# A nanobody against a Bacteroidota acyl-CoA-binding protein

The site on this Bacteroidota acyl-CoA-binding protein mixes phenylalanines, leucines and a valine with charged and polar residues. A binder has to cover the greasy surface without stripping water from charges that then find no partner.

Target sequence: MELQELFEQAVAGTKTLTEKPDNETLLKLYSLYKQATEGDNAESGPSNPFDFVAKFKHEAWDKLKGTSREEAMEKYIALVNVLKGQ

Starting nanobody (VHH): EVQLVESGGRLVRTGGSLRLSCAASGDVDSIMAVGWFRQAPGKEREVVAEIMRQRPDTWHADFVKGRFTISRDNAKNTVYLQMNSLKPEDTAVYYCAAQSIDEDDGVWPHWGQGTQVTVSS

A model of the two together, with the target as the first chain:
């Protein structure tokens, strides 16, 4: 099965988790998803100073700069597999 | 599900102080940020202050800077708004709201019922 198909299955699989992941894990899933689908973060960040959650999502994605889309997909799939084993 | 309950709103005189509480229950670990909002009669709801649940980050609107301070006590799952130097213009229903990471930017899906603050001249 191709990496793209495995990635798409992992994304869908997050909807079937029996326990909601904690916020740090959700942030990691978000950042890996963005890196996998959009590559390096080229956004300048949220302009609204009170949008802290958006700021942290932006920062988490920014920290993955330089990670290939394929590596991000592999890390995302691995993380979802760990969550499903729980 | 997250539930939020505000308390502490009452009548105070101009120049007075008041502390509001926002107690969270249910799926509190999903909360990433808590905000205080207010709505005066005939006006749009406006953001007053915001605090991250598990980081030191806070923000206060310019119209309350130096007078209001948001804080938290995670052991009690409670966020506070300390209001000093109150003015009649601060009269409003005050709401707390919560965000999780799952939300679109700027969306606040969880709200309390509000607590009335009235500042007399």
């Amino acid at each position: 099965m191709e990496l793209q198909e495995l990635f798409e299955q992992a994304v869908a699989g997050t909807k079937t988790l029996t326990e909601k992941p904690d916020n740090e894990t959700l942030l990691k899933l978000y950042s890996l998803y963005k890196q996998a689908t959009e590559g390096d973060n080229a956004e300048s960040g949220p302009s609204n100073p009170f949008d802290f959650v958006a700021k942290f999502k932006h920062e988490a994605w920014d920290k993955l700069k330089g990670t290939s889309r394929e590596e991000a997909m592999e890390k995302y799939i691995a993380l979802v597999n760990v969550l499903k084993g729980q | 599900e997250v539930q939020l309950v505000e308390s502490g709103g009452r009548l105070v005189r101009t120049g007075g102080s008041l502390r509001l509480s926002c107690a969270a229950s249910g799926d509190v670990d999903s909360i990433m940020a808590v905000g205080w909002f207010r709505q005066a009669p005939g006006k749009e709801r406006e953001v007053v202050a915001e605090i991250m649940r598990q980081r030191p980050d806070t923000w206060h609107a310019d119209f309350v800077k130096g007078r209001f301070t948001i804080s938290r006590d995670n052991a009690k799952n409670t966020v506070y708004l300390q209001m000093n130097s109150l003015k009649p213009e601060d009269t409003a229903v005050y709401y707390c709201a919560a965000q999780s990471i799952d939300e679109d930017d700027g969306v606040w899906p969880h709200w309390g019922q509000g607590t009335q603050v009235t500042v007399s001249s």

All structures and binding outcomes here come from computational prediction, not measurement. Numbering is sequential along each chain and follows no antibody scheme.

At the start, the binder's CDR1 backbone hydrogen-bonds to target Asn23, CDR2 covers target Phe50, Phe52 and Phe56, and CDR3 reaches target Leu26, Leu27 and Lys57. Each step changes the reference, meaning the best binder so far, and is compared with it.

## Step 1: Asp57Ile/Ile101Thr/Gly106Arg

In CDR2, Asp57 rests against target Phe52. In CDR3, Ile101 contacts target Leu26, Leu27 and Lys57, with a backbone hydrogen bond to the last, while Gly106 grazes target Asp51. The combination is disfavored by the calculation and set aside. The variant cannot be placed reliably on the target, and no single change can be blamed.

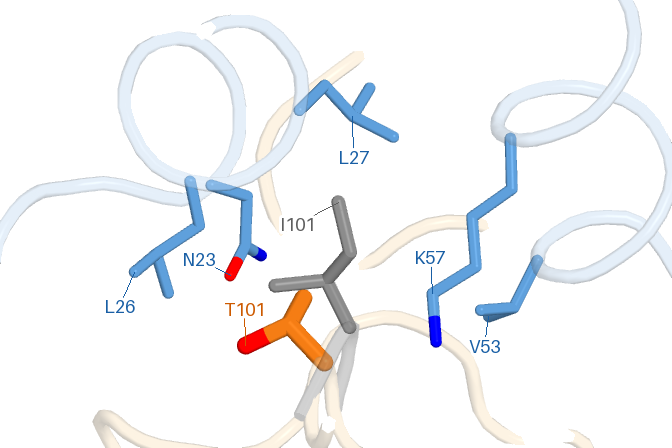
Ile101Thr, with the old side chain gray, the new one orange, and target residues including Leu26, Leu27 and Lys57 blue. Here and below, any dashes link polar atoms that lie close in one sampled model; only those that persist from model to model count as bonds in the text.

## Step 2: Asp57Thr

Binder Asp57, against target Phe52, becomes a neutral residue of similar size. The change is predicted to be tolerated, with no clear gain, so the reference stands. Threonine keeps the contact. Elsewhere, binder Arg55 gains a salt bridge to target Glu24, and binder Asp29 loses its backbone hydrogen bond to target Asn23. The carboxylate at position 57 appears dispensable in this setting.

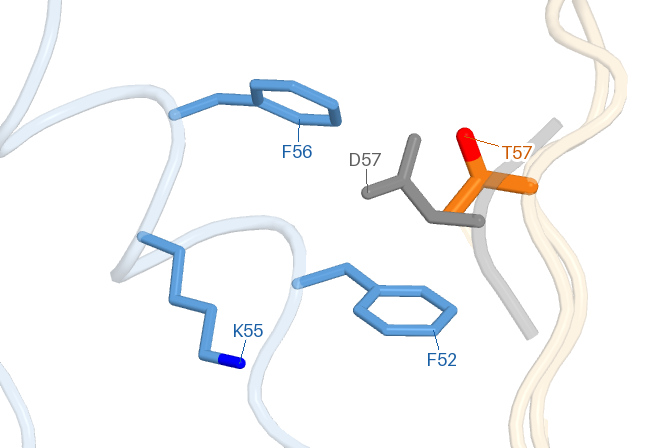
Asp57Thr with target Phe52, Lys55 and Phe56.

## Step 3: Ile101Trp

Tryptophan replaces the CDR3 isoleucine that lies on target Leu26, Leu27 and Lys57. The result is a predicted loss, and isoleucine stays. No dependable binding geometry emerges. The indole may be too bulky for this patch, despite being hydrophobic.

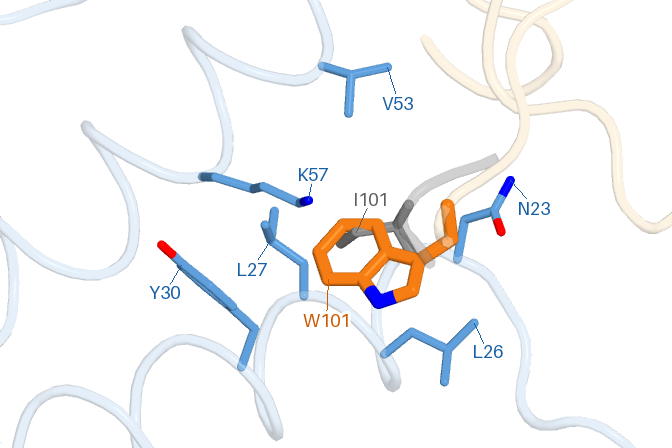
Ile101Trp with target Leu26, Leu27, Tyr30 and Lys57.

## Step 4: Ile101Tyr/Glu103Gln

Binder Ile101 covers the target's leucine pair, and both it and Glu103 make backbone hydrogen bonds to target Lys57. Changing the two is predicted to be damaging, leaving the reference as it is. The new contacts are unresolved. Crowding by another aromatic ring would fit step 3, though the lost negative charge could also matter.

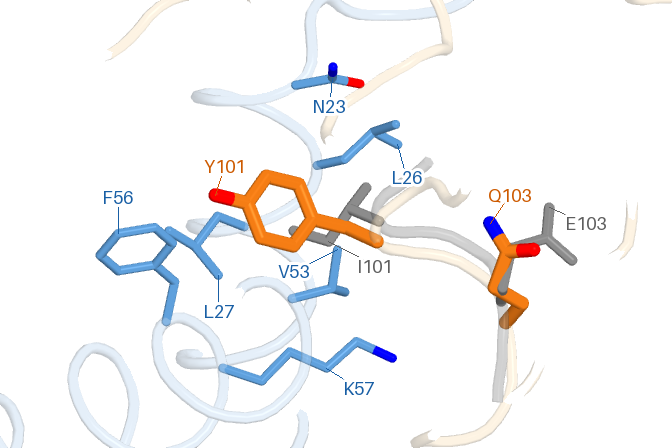
Ile101Tyr/Glu103Gln with target Leu26, Leu27, Phe56 and Lys57.

## Step 5: Met52Val

Met52 of CDR2 touches target Phe52 and Phe56. Valine brings a predicted gain, and this variant becomes the reference.

The shorter side chain still reaches both rings. Binder Arg55 now pairs with target Glu24, binder Asp57 reaches target Phe56, and binder Ile101 trades its packing against target Lys57 for Asn23. The backbone bond from binder Asp29 to target Asn23 disappears. A compact, branched residue may let neighboring side chains settle closer to the aromatic surface.

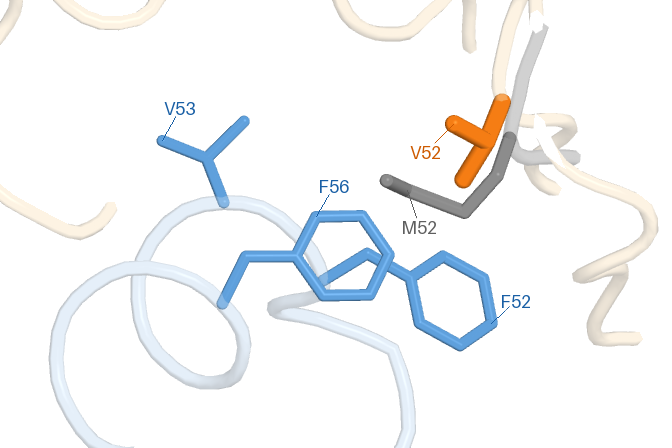
Met52Val with target Phe52, Val53 and Phe56.

## Step 6: Ile101Val

Binder Ile101, now against target Asn23, Leu26 and Leu27, is shortened by one carbon. The calculation finds little difference, and the reference keeps isoleucine. Valine preserves these contacts and the backbone bond to target Lys57, suggesting that a small branched hydrocarbon is enough.

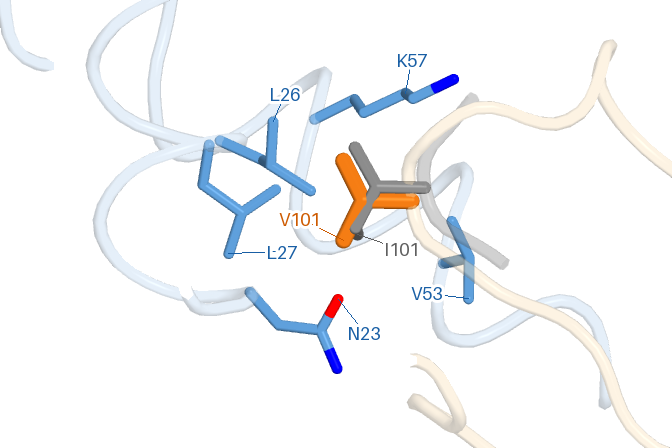
Ile101Val with target Asn23, Leu26 and Leu27.

## Step 7: Ser100Glu/Asp102Thr

In the current reference, CDR3 residues Ser100 and Asp102 only brush target Val53 and Leu26, respectively. The pair of changes is favored by the calculation and carried forward.

Binder Glu100 remains peripheral, while Thr102 makes a backbone hydrogen bond to target Lys57 as binder Ile101 loses its own. Moving the negative charge along the loop may help, but this exchange of bonds does not clearly explain the gain, and neither change is isolated.

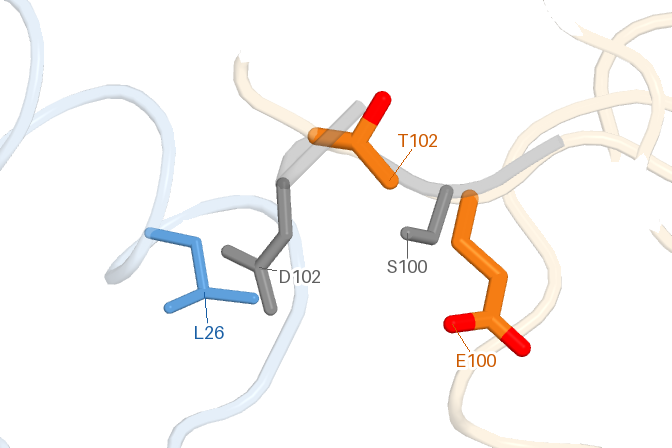
Ser100Glu/Asp102Thr with target Leu26.

## Step 8: Asp105Leu/Gly106Arg

Binder Asp105 sits against target Ala54 and forms a salt bridge with target Lys57, while binder Gly106 has a backbone hydrogen bond to target Asp51. Replacing both gives a large predicted loss, and neither change is kept. The model finds no reliable arrangement. Removing an acid and adding a bulky cation near a target lysine is plausibly costly, and the loop may also need glycine's flexibility.

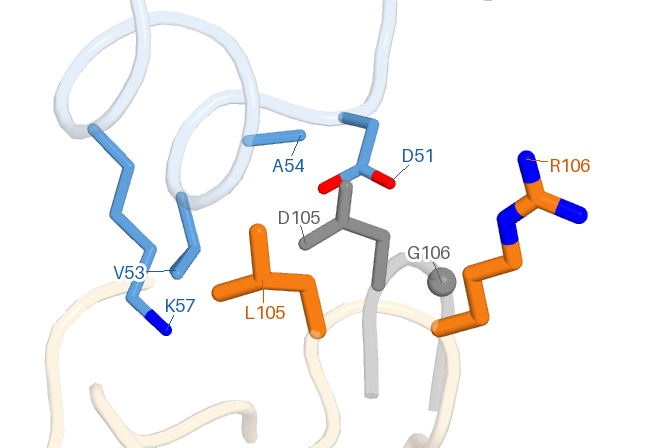
Asp105Leu/Gly106Arg with target Asp51, Ala54 and Lys57.

## Step 9: Ile101Trp

Tryptophan now enters the revised CDR3, where Ile101 touches target Asn23 and Leu27. It is strongly disfavored by the calculation and dropped. The binder's placement is again uncertain. The same direction of effect in two backgrounds supports a size limit here.

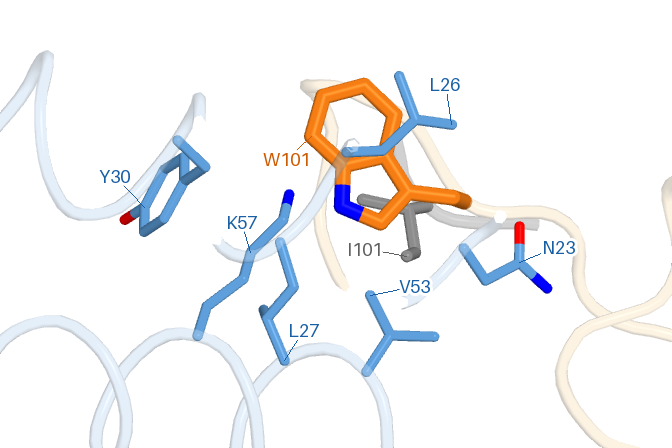
Ile101Trp with target Asn23, Leu27 and Tyr30.

## Step 10: Arg55Lys/Thr102Trp

Binder Arg55 bridges to target Glu24 and lies against target Phe56, while binder Thr102 supplies a backbone bond to target Lys57. These changes are predicted to be severely damaging, so the reference holds. No trustworthy contacts can be read. Lysine lacks arginine's flat guanidinium group and tryptophan adds considerable bulk, so either could contribute.

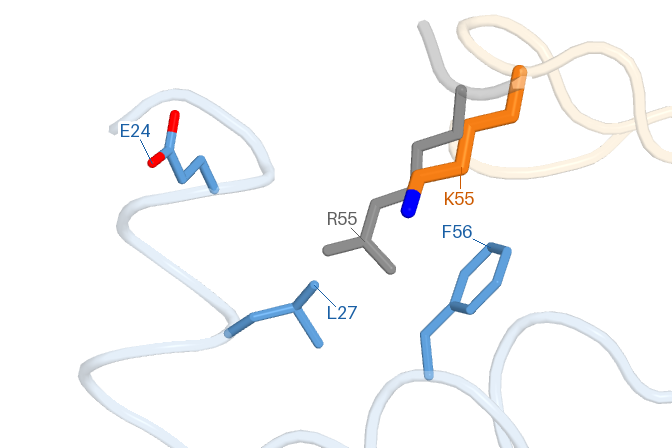
Arg55Lys with target Glu24, Leu27 and Phe56.

## Step 11: Met32Phe/Arg55Lys/Glu100Lys

Met32 of CDR1 contacts target Asn23, Val53 and Phe56. Binder Arg55 engages target Glu24 and Phe56, and binder Glu100 skims target Val53. Together the changes produce a predicted loss and are not retained.

Binder Phe32 adds contact with target Phe52, but binder Lys55 lacks the salt bridge, and binder Lys100 puts a positive charge near target Lys20. Binder Val52 loses target Phe56, and the backbone bond to target Lys57 returns from binder Thr102 to Ile101. The poorer charge pairing may outweigh any benefit from the ring.

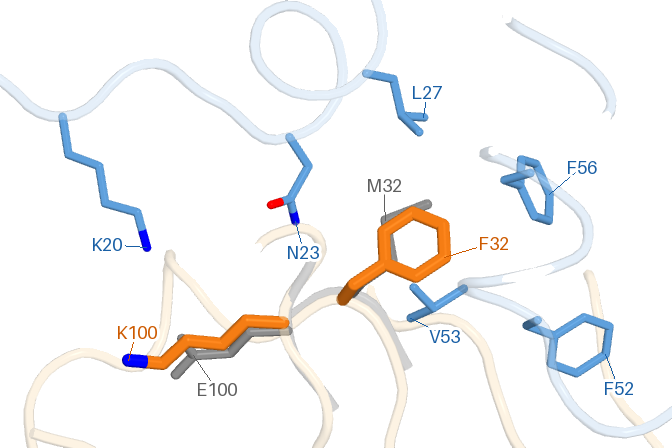
Met32Phe/Glu100Lys with target Lys20, Phe52, Val53 and Phe56.

## Step 12: Ile101Trp/Thr102Lys

Binder Ile101 meets target Asn23 and Leu27, and its neighbor Thr102 has the backbone bond to target Lys57. A large predicted loss follows, leaving the reference unchanged. The complex is too uncertain to interpret. Tryptophan alone could account for this, as in step 9, so the lysine's effect is unknown.

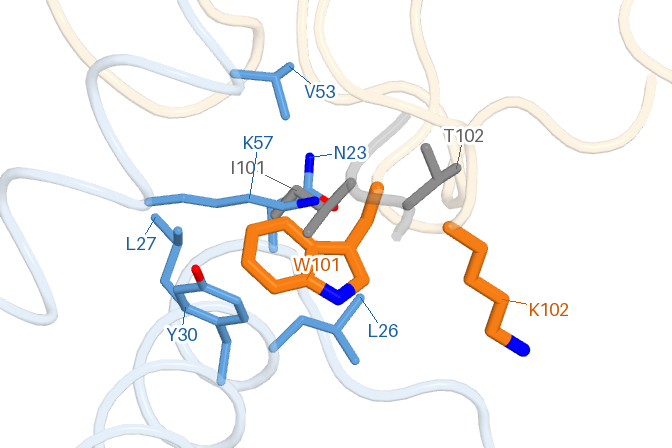
Ile101Trp/Thr102Lys with target Asn23, Leu26, Leu27 and Lys57.

## Step 13: Ile31Phe

Ile31 of CDR1 engages target Asn23 through a backbone hydrogen bond. The calculation disfavors phenylalanine, and isoleucine remains. The bond survives, so the contacts do not explain the loss. The side chain may instead help shape its own loop.

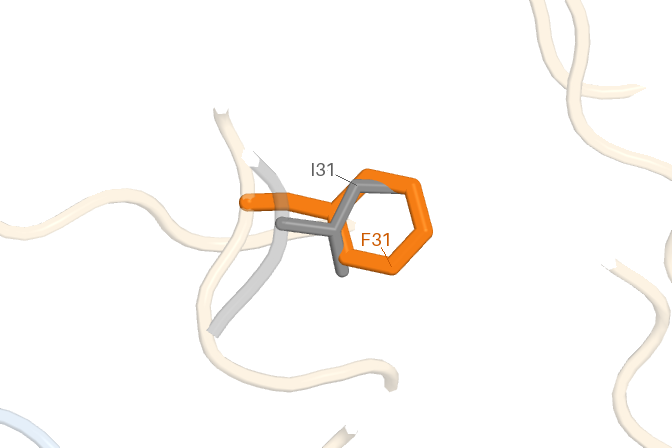
Ile31Phe, with no target residue near enough to be drawn.

## Step 14: Thr58Pro

Thr58 of CDR2 makes only glancing contact with target Phe52. Proline is predicted to be highly damaging and is discarded. No well-defined complex results. Proline removes a backbone NH and restricts the chain, which could displace the flanking binder residues Asp57 and Trp59 from the target's aromatic patch.

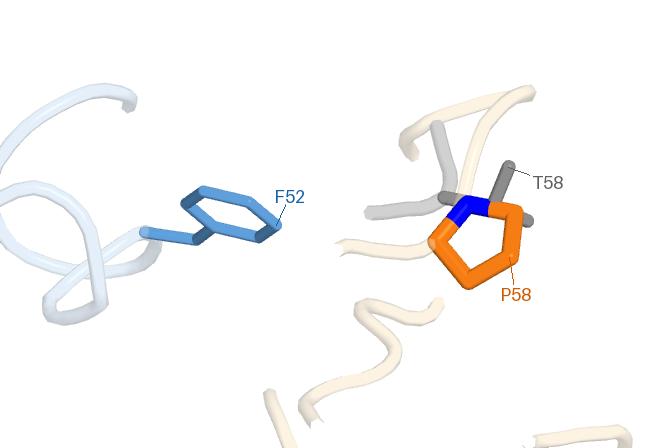
Thr58Pro with target Phe52.

## Step 15: Glu50Asp

Glu50 of CDR2, against target Phe52, loses a methylene but keeps its charge. This gives a large predicted gain and a new reference. Binder Asp50 touches both target Phe50 and Phe52, and binder Gln99 gains a hydrogen bond to target Asp51. The shorter acid probably leaves room for this stretch of the target to fit more closely.

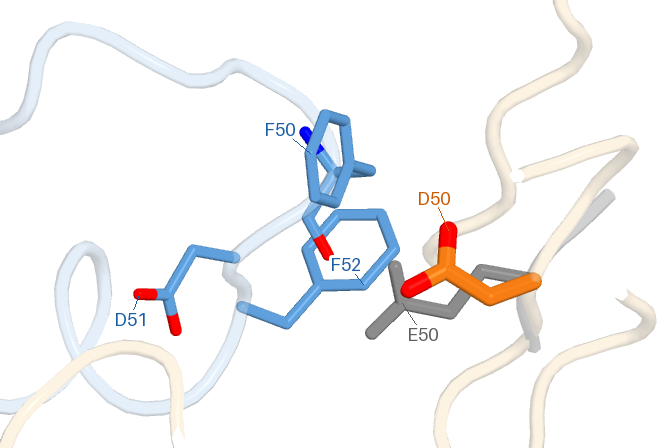
Glu50Asp with target Phe50, Asp51 and Phe52.

## Step 16: Met32Phe/Thr102Glu/Glu103Tyr

Binder Met32 lies against target Asn23, Val53 and Phe56. Binder Thr102 has a backbone bond to target Lys57, which binder Glu103 scarcely reaches. The combination is predicted to be advantageous and is adopted.

Binder Phe32 extends the contact to target Leu27 and Phe52. Binder Glu102 touches target Leu26, and both it and binder Glu100 form salt bridges with target Lys20. Binder Tyr103 makes a backbone bond to target Lys57. Binder Ile101 gains target Val53, while binder Val52 loses target Phe56. Phe32 also appears in step 11, so the contrast suggests that the surrounding charges matter, although no individual change can be credited.

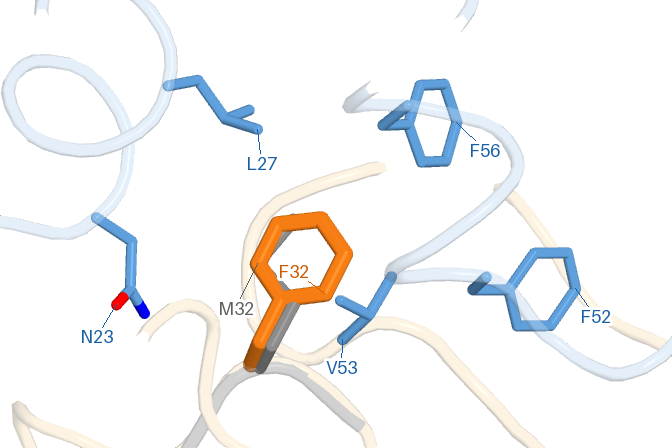
Met32Phe with target Asn23, Leu27, Phe52, Val53 and Phe56.

## The resulting design

The best design overall carries Met32Phe/Glu50Asp/Met52Val/Ser100Glu/Asp102Glu/Glu103Tyr. It shows a large predicted gain over the start, with a confidently modelled interface.

Final sequence: EVQLVESGGRLVRTGGSLRLSCAASGDVDSIFAVGWFRQAPGKEREVVADIVRQRPDTWHADFVKGRFTISRDNAKNTVYLQMNSLKPEDTAVYYCAAQEIEYDDGVWPHWGQGTQVTVSS

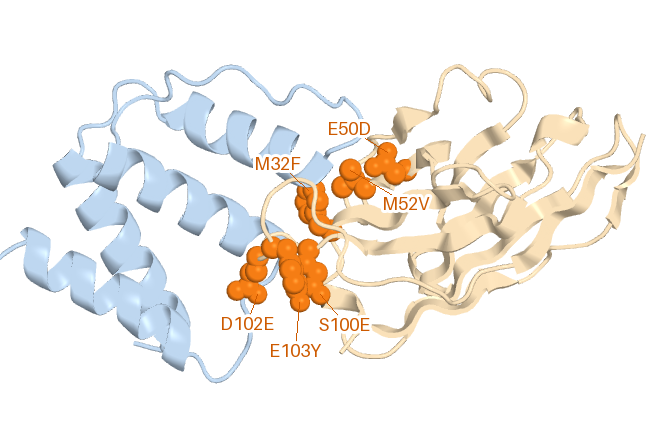
The final complex, with the target pale blue, the binder pale orange and side chains that differ from the start as orange spheres.

## What the predictions favor

Over the target's aromatic patch of Phe50, Phe52 and Phe56, the predictions favor short side chains at binder positions 50 and 52: aspartate over glutamate, and valine over methionine. Binder Val47, Trp59 and Phe32 add hydrophobic cover, though Phe32 is supported only in combination. Position 57 accepts aspartate or threonine. Against the target's leucine pair, position 101 suits isoleucine or valine.

Around this core, the favored design matches charges. Binder Asp27, Glu100 and Glu102 pair with target Lys20, binder Asp57 with target Lys55, binder Asp105 with target Lys57, and binder Arg55 with target Glu24. Backbone hydrogen bonds tie CDR1 to target Asn23, and CDR3 to target Asp51 and Lys57.

The calculations argue most directly against tryptophan at binder position 101, proline at 58 and phenylalanine at 31. Combined changes also suggest avoiding tyrosine at 101, lysine at 55 or 100, and replacement of the Asp105–Gly106 pair.